Client: The site on this anti-sigma factor antagonist from Streptomycetaceae is mostly helical, with greasy leucines lying among polar and charged side chains. How does a nanobody cover the first kind while accommodating the second?

The target is: MSTLGINVSEAPPRTTIALTGELDLETCPQVTTVTDELRLRGTTLRVDLSGVTFIGSTSLNMLLSLRLRAEAEGGTLELTGLQHQAERVLALTGTRDLFRILPSVPPVAPGVVGACC

The starting nanobody is: DVQLVESGGGLVNPGGSLRLSCAASGRTSSISLSGWFRQAPGKEREFVVAIFSTGITLDAVSLEGRFTISRDNAKNTVYLQINSLRPEDTAVYYCASADRHSGLPLSWEDLFDYWGQGTLVTVSS

Folding the sequences together gives this model.
Amino acid sequence: MSTLGINVSEAPPRTTIALTGELDLETCPQVTTVTDELRLRGTTLRVDLSGVTFIGSTSLNMLLSLRLRAEAEGGTLELTGLQHQAERVLALTGTRDLFRILPSVPPVAPGVVGACC
Amino acid sequence: DVQLVESGGGLVNPGGSLRLSCAASGRTSSISLSGWFRQAPGKEREFVVAIFSTGITLDAVSLEGRFTISRDNAKNTVYLQINSLRPEDTAVYYCASADRHSGLPLSWEDLFDYWGQGTLVTVSS
């Protein structure tokens, strides 16, 4: 059973949607339902994929559609937290350049626990 | 420069199937994305499906899987299989393609650089 957690945080001019779980045919509509309620003009919509271990063609369709909607409404979309599988899918499909992707934050000095996840 | 020629359109009965072809010629080795749009009478042109040179597909959510794109690289030809045809599928179907994309598109149509002239599909009512 595919499951997806969605957490929305608003800190104008940015809205962050943190996704946890699987993005597939069953779960992508849940994201769309949430984003349909957002007004994107003048905002940056950040989609945090750090909790997403798998993406495929359905999630690419959803993400690109959301980016194009953001542009049409006068906002922007950016992605962050891509895991290795997601990076490979974007590279293999040649779609990485279609998104604004934030760089990863490298590990800091020893003794700091990077509990990112 | 890439030239695209659609074929396979025509009159079909409801419930039938049709396969459209899009033959590409010219500088086809640079094509990274191929796709299909359609424009019904009185409507805006809409995205149907697309396929990357890697084989990954994009498709419009509203079409419920009745439209399948495939590619024959040896023939530089892209196909659109339309199943369970309905009268609302009546439209001019356009083939489109793109070279490697390096910009941020503003619309589905912005993804595509080259366009065919269209082929008419009429589904009888």

Consultant: We can examine that design by design. Every structure and outcome here is computed, and none is measured. Numbering runs sequentially along each chain, not by an antibody scheme, and each design modifies the incumbent, the best so far.

Client: True or false: tyrosine in place of binder Leu58, with glutamate in place of Leu111, would favor binding. Leu58 touches target Leu60 and Asn61, and Leu111 touches target Leu98.

Consultant: False; predicted binding weakens, and the start remains the incumbent. No reliable pose emerges. Charge beside a target leucine may be costly, but the changes can't be separated.

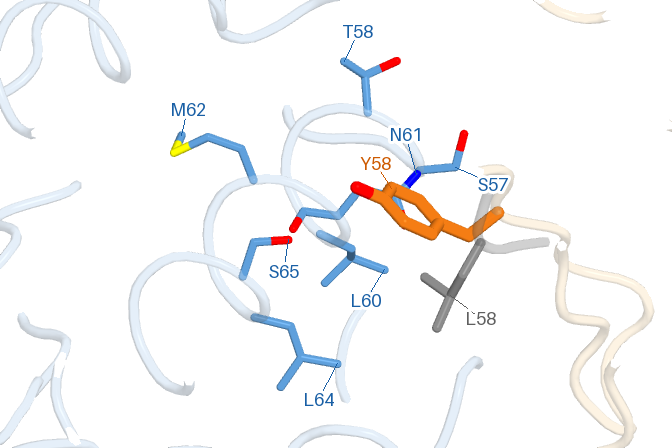
Tyrosine (orange) in place of Leu58 (gray), overlaid on the earlier pose near target Leu60 and Asn61 (blue). These views use one predicted model apiece and draw its polar contacts as dashes; the discussion ignores those that don't recur across predictions.

Client: What's the likely effect of phenylalanine in place of Ile56 and glutamate in place of Leu106? The old residues touch target Thr93 and Glu71, respectively.

Consultant: Likely a large gain in predicted binding, so both carry forward. Phe56 reaches target Ser57, Leu60, Thr93 and Thr95, while Glu106 sits near the like charge of target Glu71. The ring's wider coverage is a plausible explanation, though neither change is isolated.

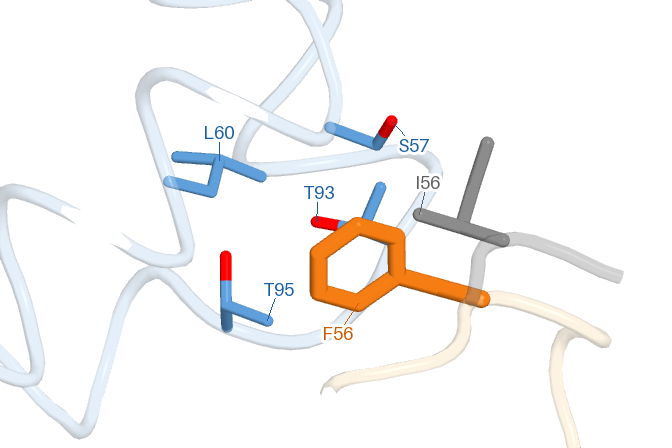
Phenylalanine in place of Ile56, with target Ser57, Leu60, Thr93 and Thr95.

Client: What's the verdict on alanine in place of Gly103 and arginine in place of Ser107? The originals only graze target Asp97 and Leu68, respectively.

Consultant: Unfavorable, with much weaker modelled binding and no dependable pose. Such faint contacts don't explain the loss.

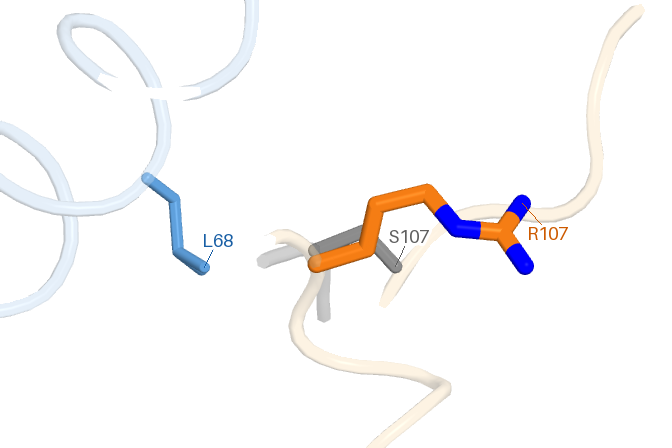
Arginine in place of Ser107, with target Leu68.

Client: Rate valine in place of Leu58, plus aspartate in place of Leu111, for affinity. Leu58 now meets target Asn61 and Leu64; Leu111 meets target Leu98.

Consultant: Strongly negative, the prediction says, and the binder's placement is uncertain. Shortening one leucine and making the other acidic may sacrifice hydrophobic contact.

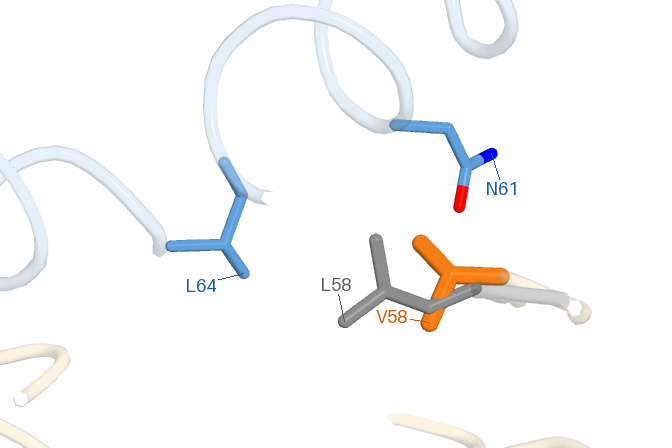
Valine in place of Leu58, overlaid on the earlier pose near target Asn61 and Leu64.

Client: True or false: tryptophan in place of Phe56 and proline in place of Leu111 would help. Phe56 covers target Ser57, Leu60, Thr93 and Thr95; Leu111 still meets target Leu98.

Consultant: False; computed binding falls sharply, without a trustworthy pose. Tryptophan could be too bulky, or proline could distort CDR3.

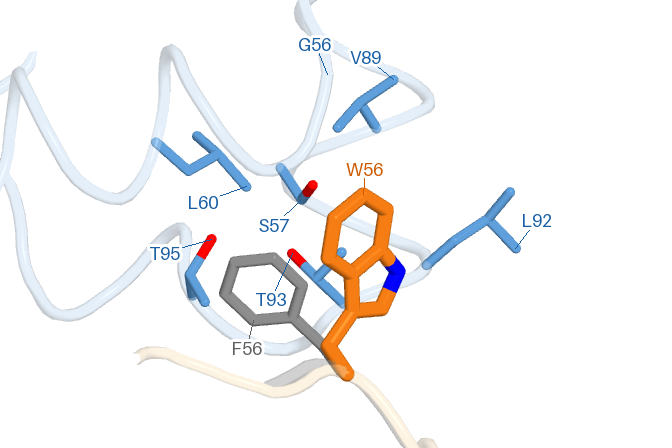
Tryptophan in place of Phe56, overlaid on the earlier pose near target Ser57, Leu60 and Thr93.

Client: What should I expect from leucine in place of Pro105 and aspartate in place of Glu106? Pro105 lies against target Arg67, Leu68 and Leu98, its backbone hydrogen-bonding to that arginine. Glu106 neighbors target Glu71.

Consultant: Expect a large loss in binding. The pose is unresolved, but removing proline may loosen the loop.

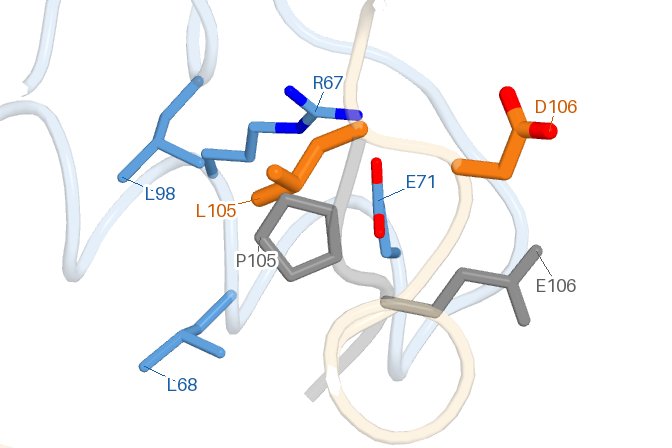
Leucine and aspartate in place of Pro105 and Glu106, with target Arg67, Leu68, Glu71 and Leu98.

Client: And the verdict on tyrosine in place of Phe56, by target Leu60 and Thr93, with phenylalanine in place of Glu106, by target Glu71?

Consultant: Unfavorable, with far weaker predicted binding and no settled pose. Tyrosine's hydroxyl may be hard to bury, or position 106 may not suit a ring.

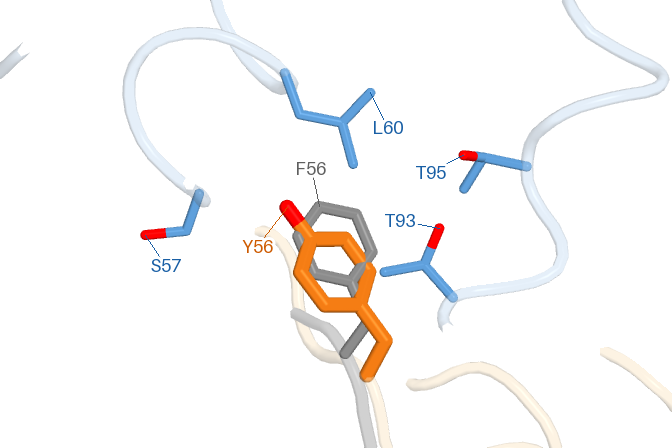
Tyrosine in place of Phe56, with target Ser57, Leu60, Thr93 and Thr95.

Client: Rate histidine in place of Phe52 and aspartate in place of Ser107. Phe52 rests on target Thr95 and Leu98; Ser107 brushes target Leu68.

Consultant: Very negative for predicted affinity. No convincing pose results, though a smaller, more polar ring might cover that patch less well.

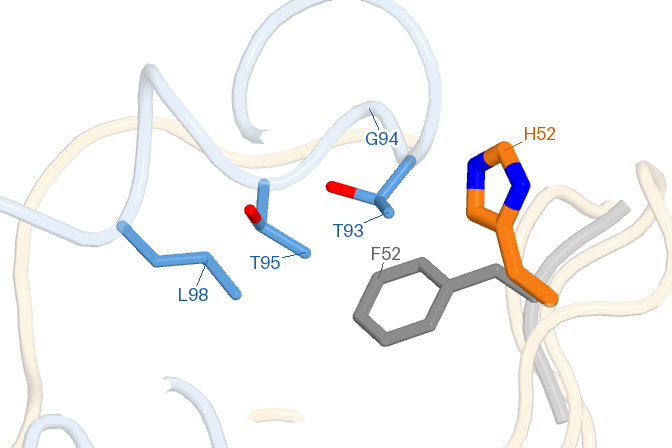
Histidine in place of Phe52, overlaid on the earlier pose near target Thr95 and Leu98.

Client: True or false: isoleucine in place of Pro105, alone, would favor binding. That proline contacts target Arg67, Leu68 and Leu98.

Consultant: False; modelled binding drops steeply, with no reliable placement. Isoleucine is also hydrophobic, so proline's shape or backbone constraint probably matters.

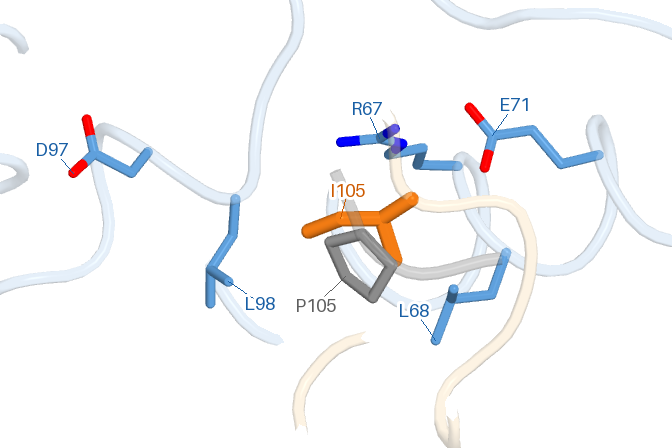
Isoleucine in place of Pro105, with target Arg67, Leu68 and Leu98.

Client: What's the likely effect of tyrosine in place of Trp108, which touches target Leu64, Ser65 and Leu68?

Consultant: A predicted gain in binding, making this the incumbent. Tyr108 keeps only target Leu68, and binder Leu58 and Pro105 also lose contacts, so the contacts don't explain the improvement.

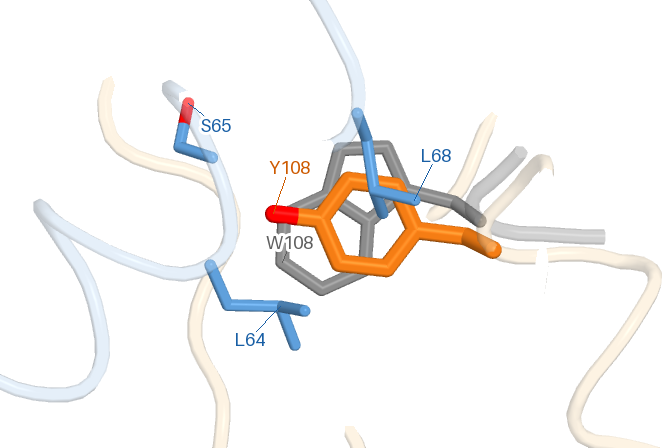
Tyrosine in place of Trp108, with target Leu64, Ser65 and Leu68.

Client: What's the verdict on phenylalanine in place of Leu104, which lies against target Leu98, Phe99 and Arg100?

Consultant: Unfavorable, with much weaker computed binding. The ring keeps target Phe99 and Arg100 but loses Leu98. That may matter, although contacts appear elsewhere and the cause remains unclear.

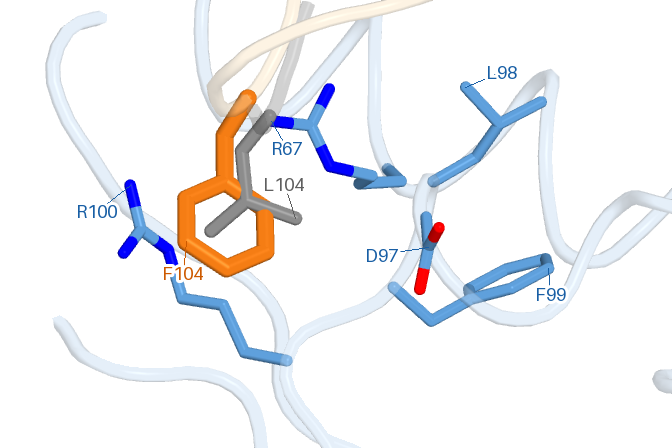
Phenylalanine in place of Leu104, with target Leu98, Phe99 and Arg100.

Client: Rate valine in place of Thr54, which touches target Thr93 and hydrogen-bonds to its backbone.

Consultant: Positive for predicted affinity, and it carries forward. Val54 gives up the hydrogen bond but contacts target Leu92 and Thr93, while binder Phe52 shifts toward target Leu60 and Thr93. Swapping a hydroxyl for a methyl probably suits this partly nonpolar spot.

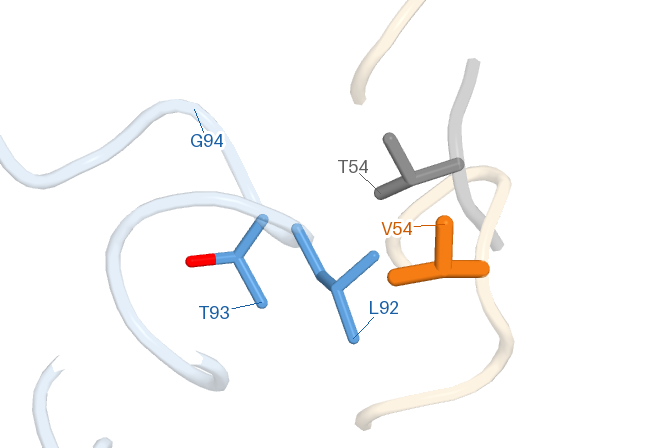
Valine in place of Thr54, with target Leu92, Thr93 and Gly94.

Client: True or false: aspartate in place of Glu106 and isoleucine in place of Tyr108 would help. Glu106 now touches target Glu71 and Ala72; Tyr108 touches target Leu68 and hydrogen-bonds to Asn61.

Consultant: False; expected binding is far weaker, and the pose changes. Asp106 makes a backbone hydrogen bond to target Arg88, and Ile108 just skims target Leu92. Losing tyrosine may remove an anchor, but aspartate could contribute.

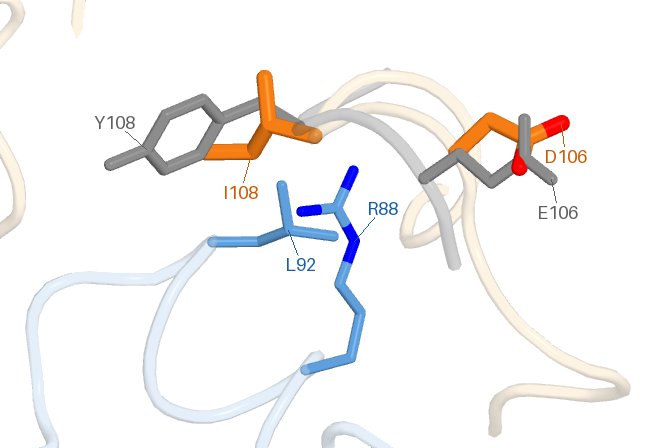
Aspartate and isoleucine in place of Glu106 and Tyr108, with the old binder overlaid on the new pose near target Arg88 and Leu92.

Client: What's likely with asparagine in place of Ser32 and leucine in place of His101? Ser32 has no steady partner; His101 touches target Leu98.

Consultant: Likely a gain in modelled binding, and both join the incumbent. Asn32 hydrogen-bonds to the backbone of target Thr93, and Leu101 meets target Leu98. The added bond, the better hydrophobic match, or both could be responsible.

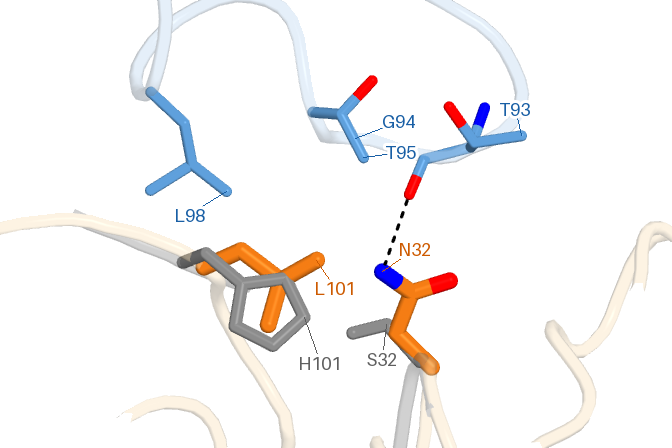
Leucine and asparagine in place of His101 and Ser32, with target Thr93 and Leu98.

Client: Your verdict on isoleucine in place of Leu58 and tyrosine in place of Leu111? Leu58 contacts target Asn61 and Leu64; Leu111 now only grazes target Leu64 and Leu98.

Consultant: Unfavorable, with much weaker predicted binding. Ile58 keeps the same partners, Tyr111 meets target Leu68 and Leu98, and hydrogen bonds form elsewhere. Those contacts leave the loss unexplained.

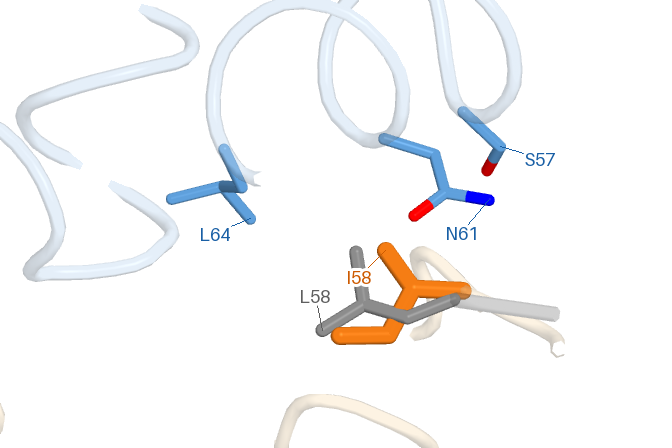
Isoleucine in place of Leu58, with target Ser57, Asn61 and Leu64.

Client: Rate proline in place of Val54, which sits against target Leu92 and Thr93.

Consultant: Strongly negative for computed affinity, with no clear pose. Proline removes a backbone NH and restricts geometry, which may deform CDR2.

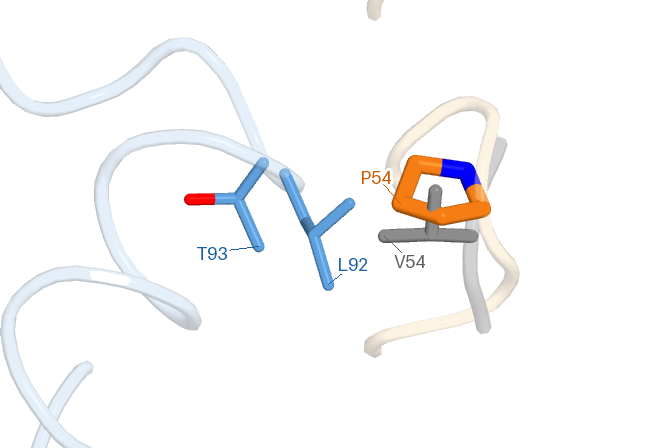
Proline in place of Val54, with target Leu92 and Thr93.

Client: True or false: glycine in place of Pro105 and aspartate in place of Glu106 would favor binding. Pro105 touches target Leu68 and Leu98; Glu106 touches target Glu71 and Ala72.

Consultant: False; predicted binding declines. Gly105 makes a backbone hydrogen bond to target Arg67 but loses both leucines, while Asp106 keeps its partners. Missing proline's ring is a plausible cost, though not isolated here.

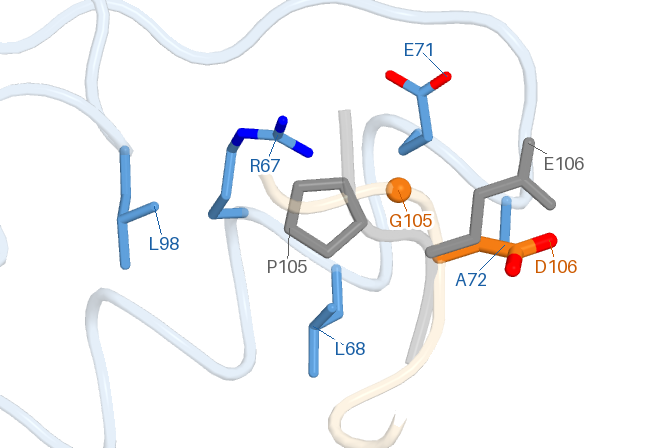
Glycine and aspartate in place of Pro105 and Glu106, with target Arg67, Leu68, Glu71 and Leu98.

Client: What's the likely effect of alanine in place of Val54 and tyrosine in place of Leu104? Val54 touches target Leu92 and Thr93; Leu104 now touches target Glu71.

Consultant: Likely no real change in predicted binding, so the incumbent stays. Ala54 retains target Leu92, and Tyr104 retains target Glu71. Both may be tolerated, or their effects may cancel.

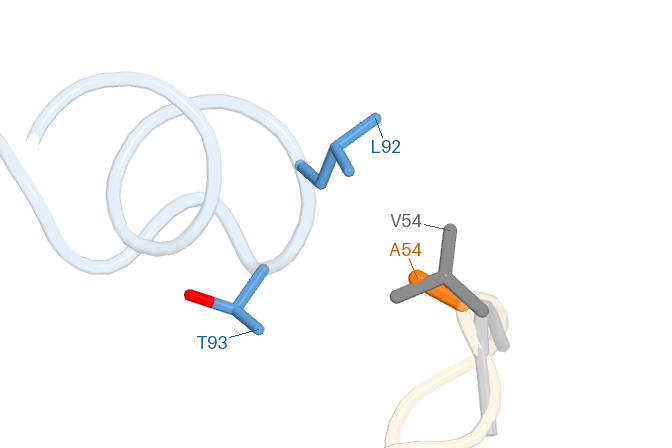
Alanine in place of Val54, with target Leu92 and Thr93.

Client: Which design is best overall?

Consultant: The one carrying Asn32, Val54, Phe56, Leu101, Glu106 and Tyr108, predicted to bind far better than the start, with a confidently modelled interface.

Its sequence is: DVQLVESGGGLVNPGGSLRLSCAASGRTSSINLSGWFRQAPGKEREFVVAIFSVGFTLDAVSLEGRFTISRDNAKNTVYLQINSLRPEDTAVYYCASADRLSGLPESYEDLFDYWGQGTLVTVSS

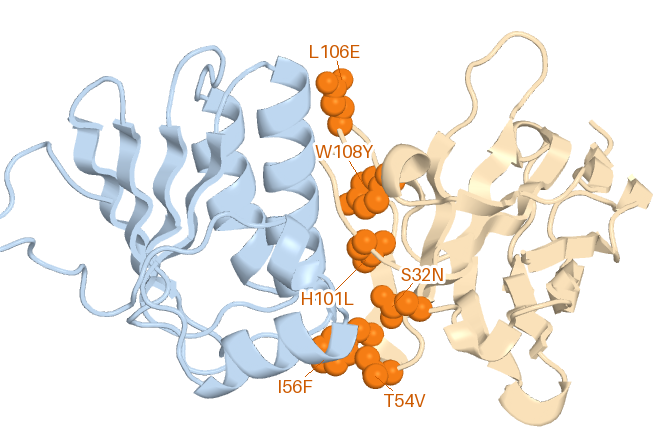
The final complex, with the target pale blue, the binder pale orange and side chains that differ from the start as orange spheres.

Client: So what does this target want from a binder?

Consultant: The predictions favor a hydrophobic CDR2 face: phenylalanines at 52 and 56 over target Leu60 and Thr93, a small nonpolar residue such as valine at 54 beside target Leu92, and leucine at 58 against target Asn61 and Leu64. In CDR3, they favor Leu101, Pro105 and Tyr108, which together cover target Leu98 and Leu68.

Polar contacts complete the modelled interface. Binder Asn32 bonds to the backbone of target Thr93, binder Asp59 and Tyr108 bond to target Asn61, and binder Arg100 forms a salt bridge with target Asp97. Binder Glu106 appears tolerated beside target Glu71 despite their like charges.

As single changes, the predictions argue against proline at 54, isoleucine at 105 and phenylalanine at 104, although tyrosine at 104 passes in a later pairing. They also discourage enlarging Phe56 or replacing Phe52, Leu58 or Leu111, but that evidence comes only from paired changes.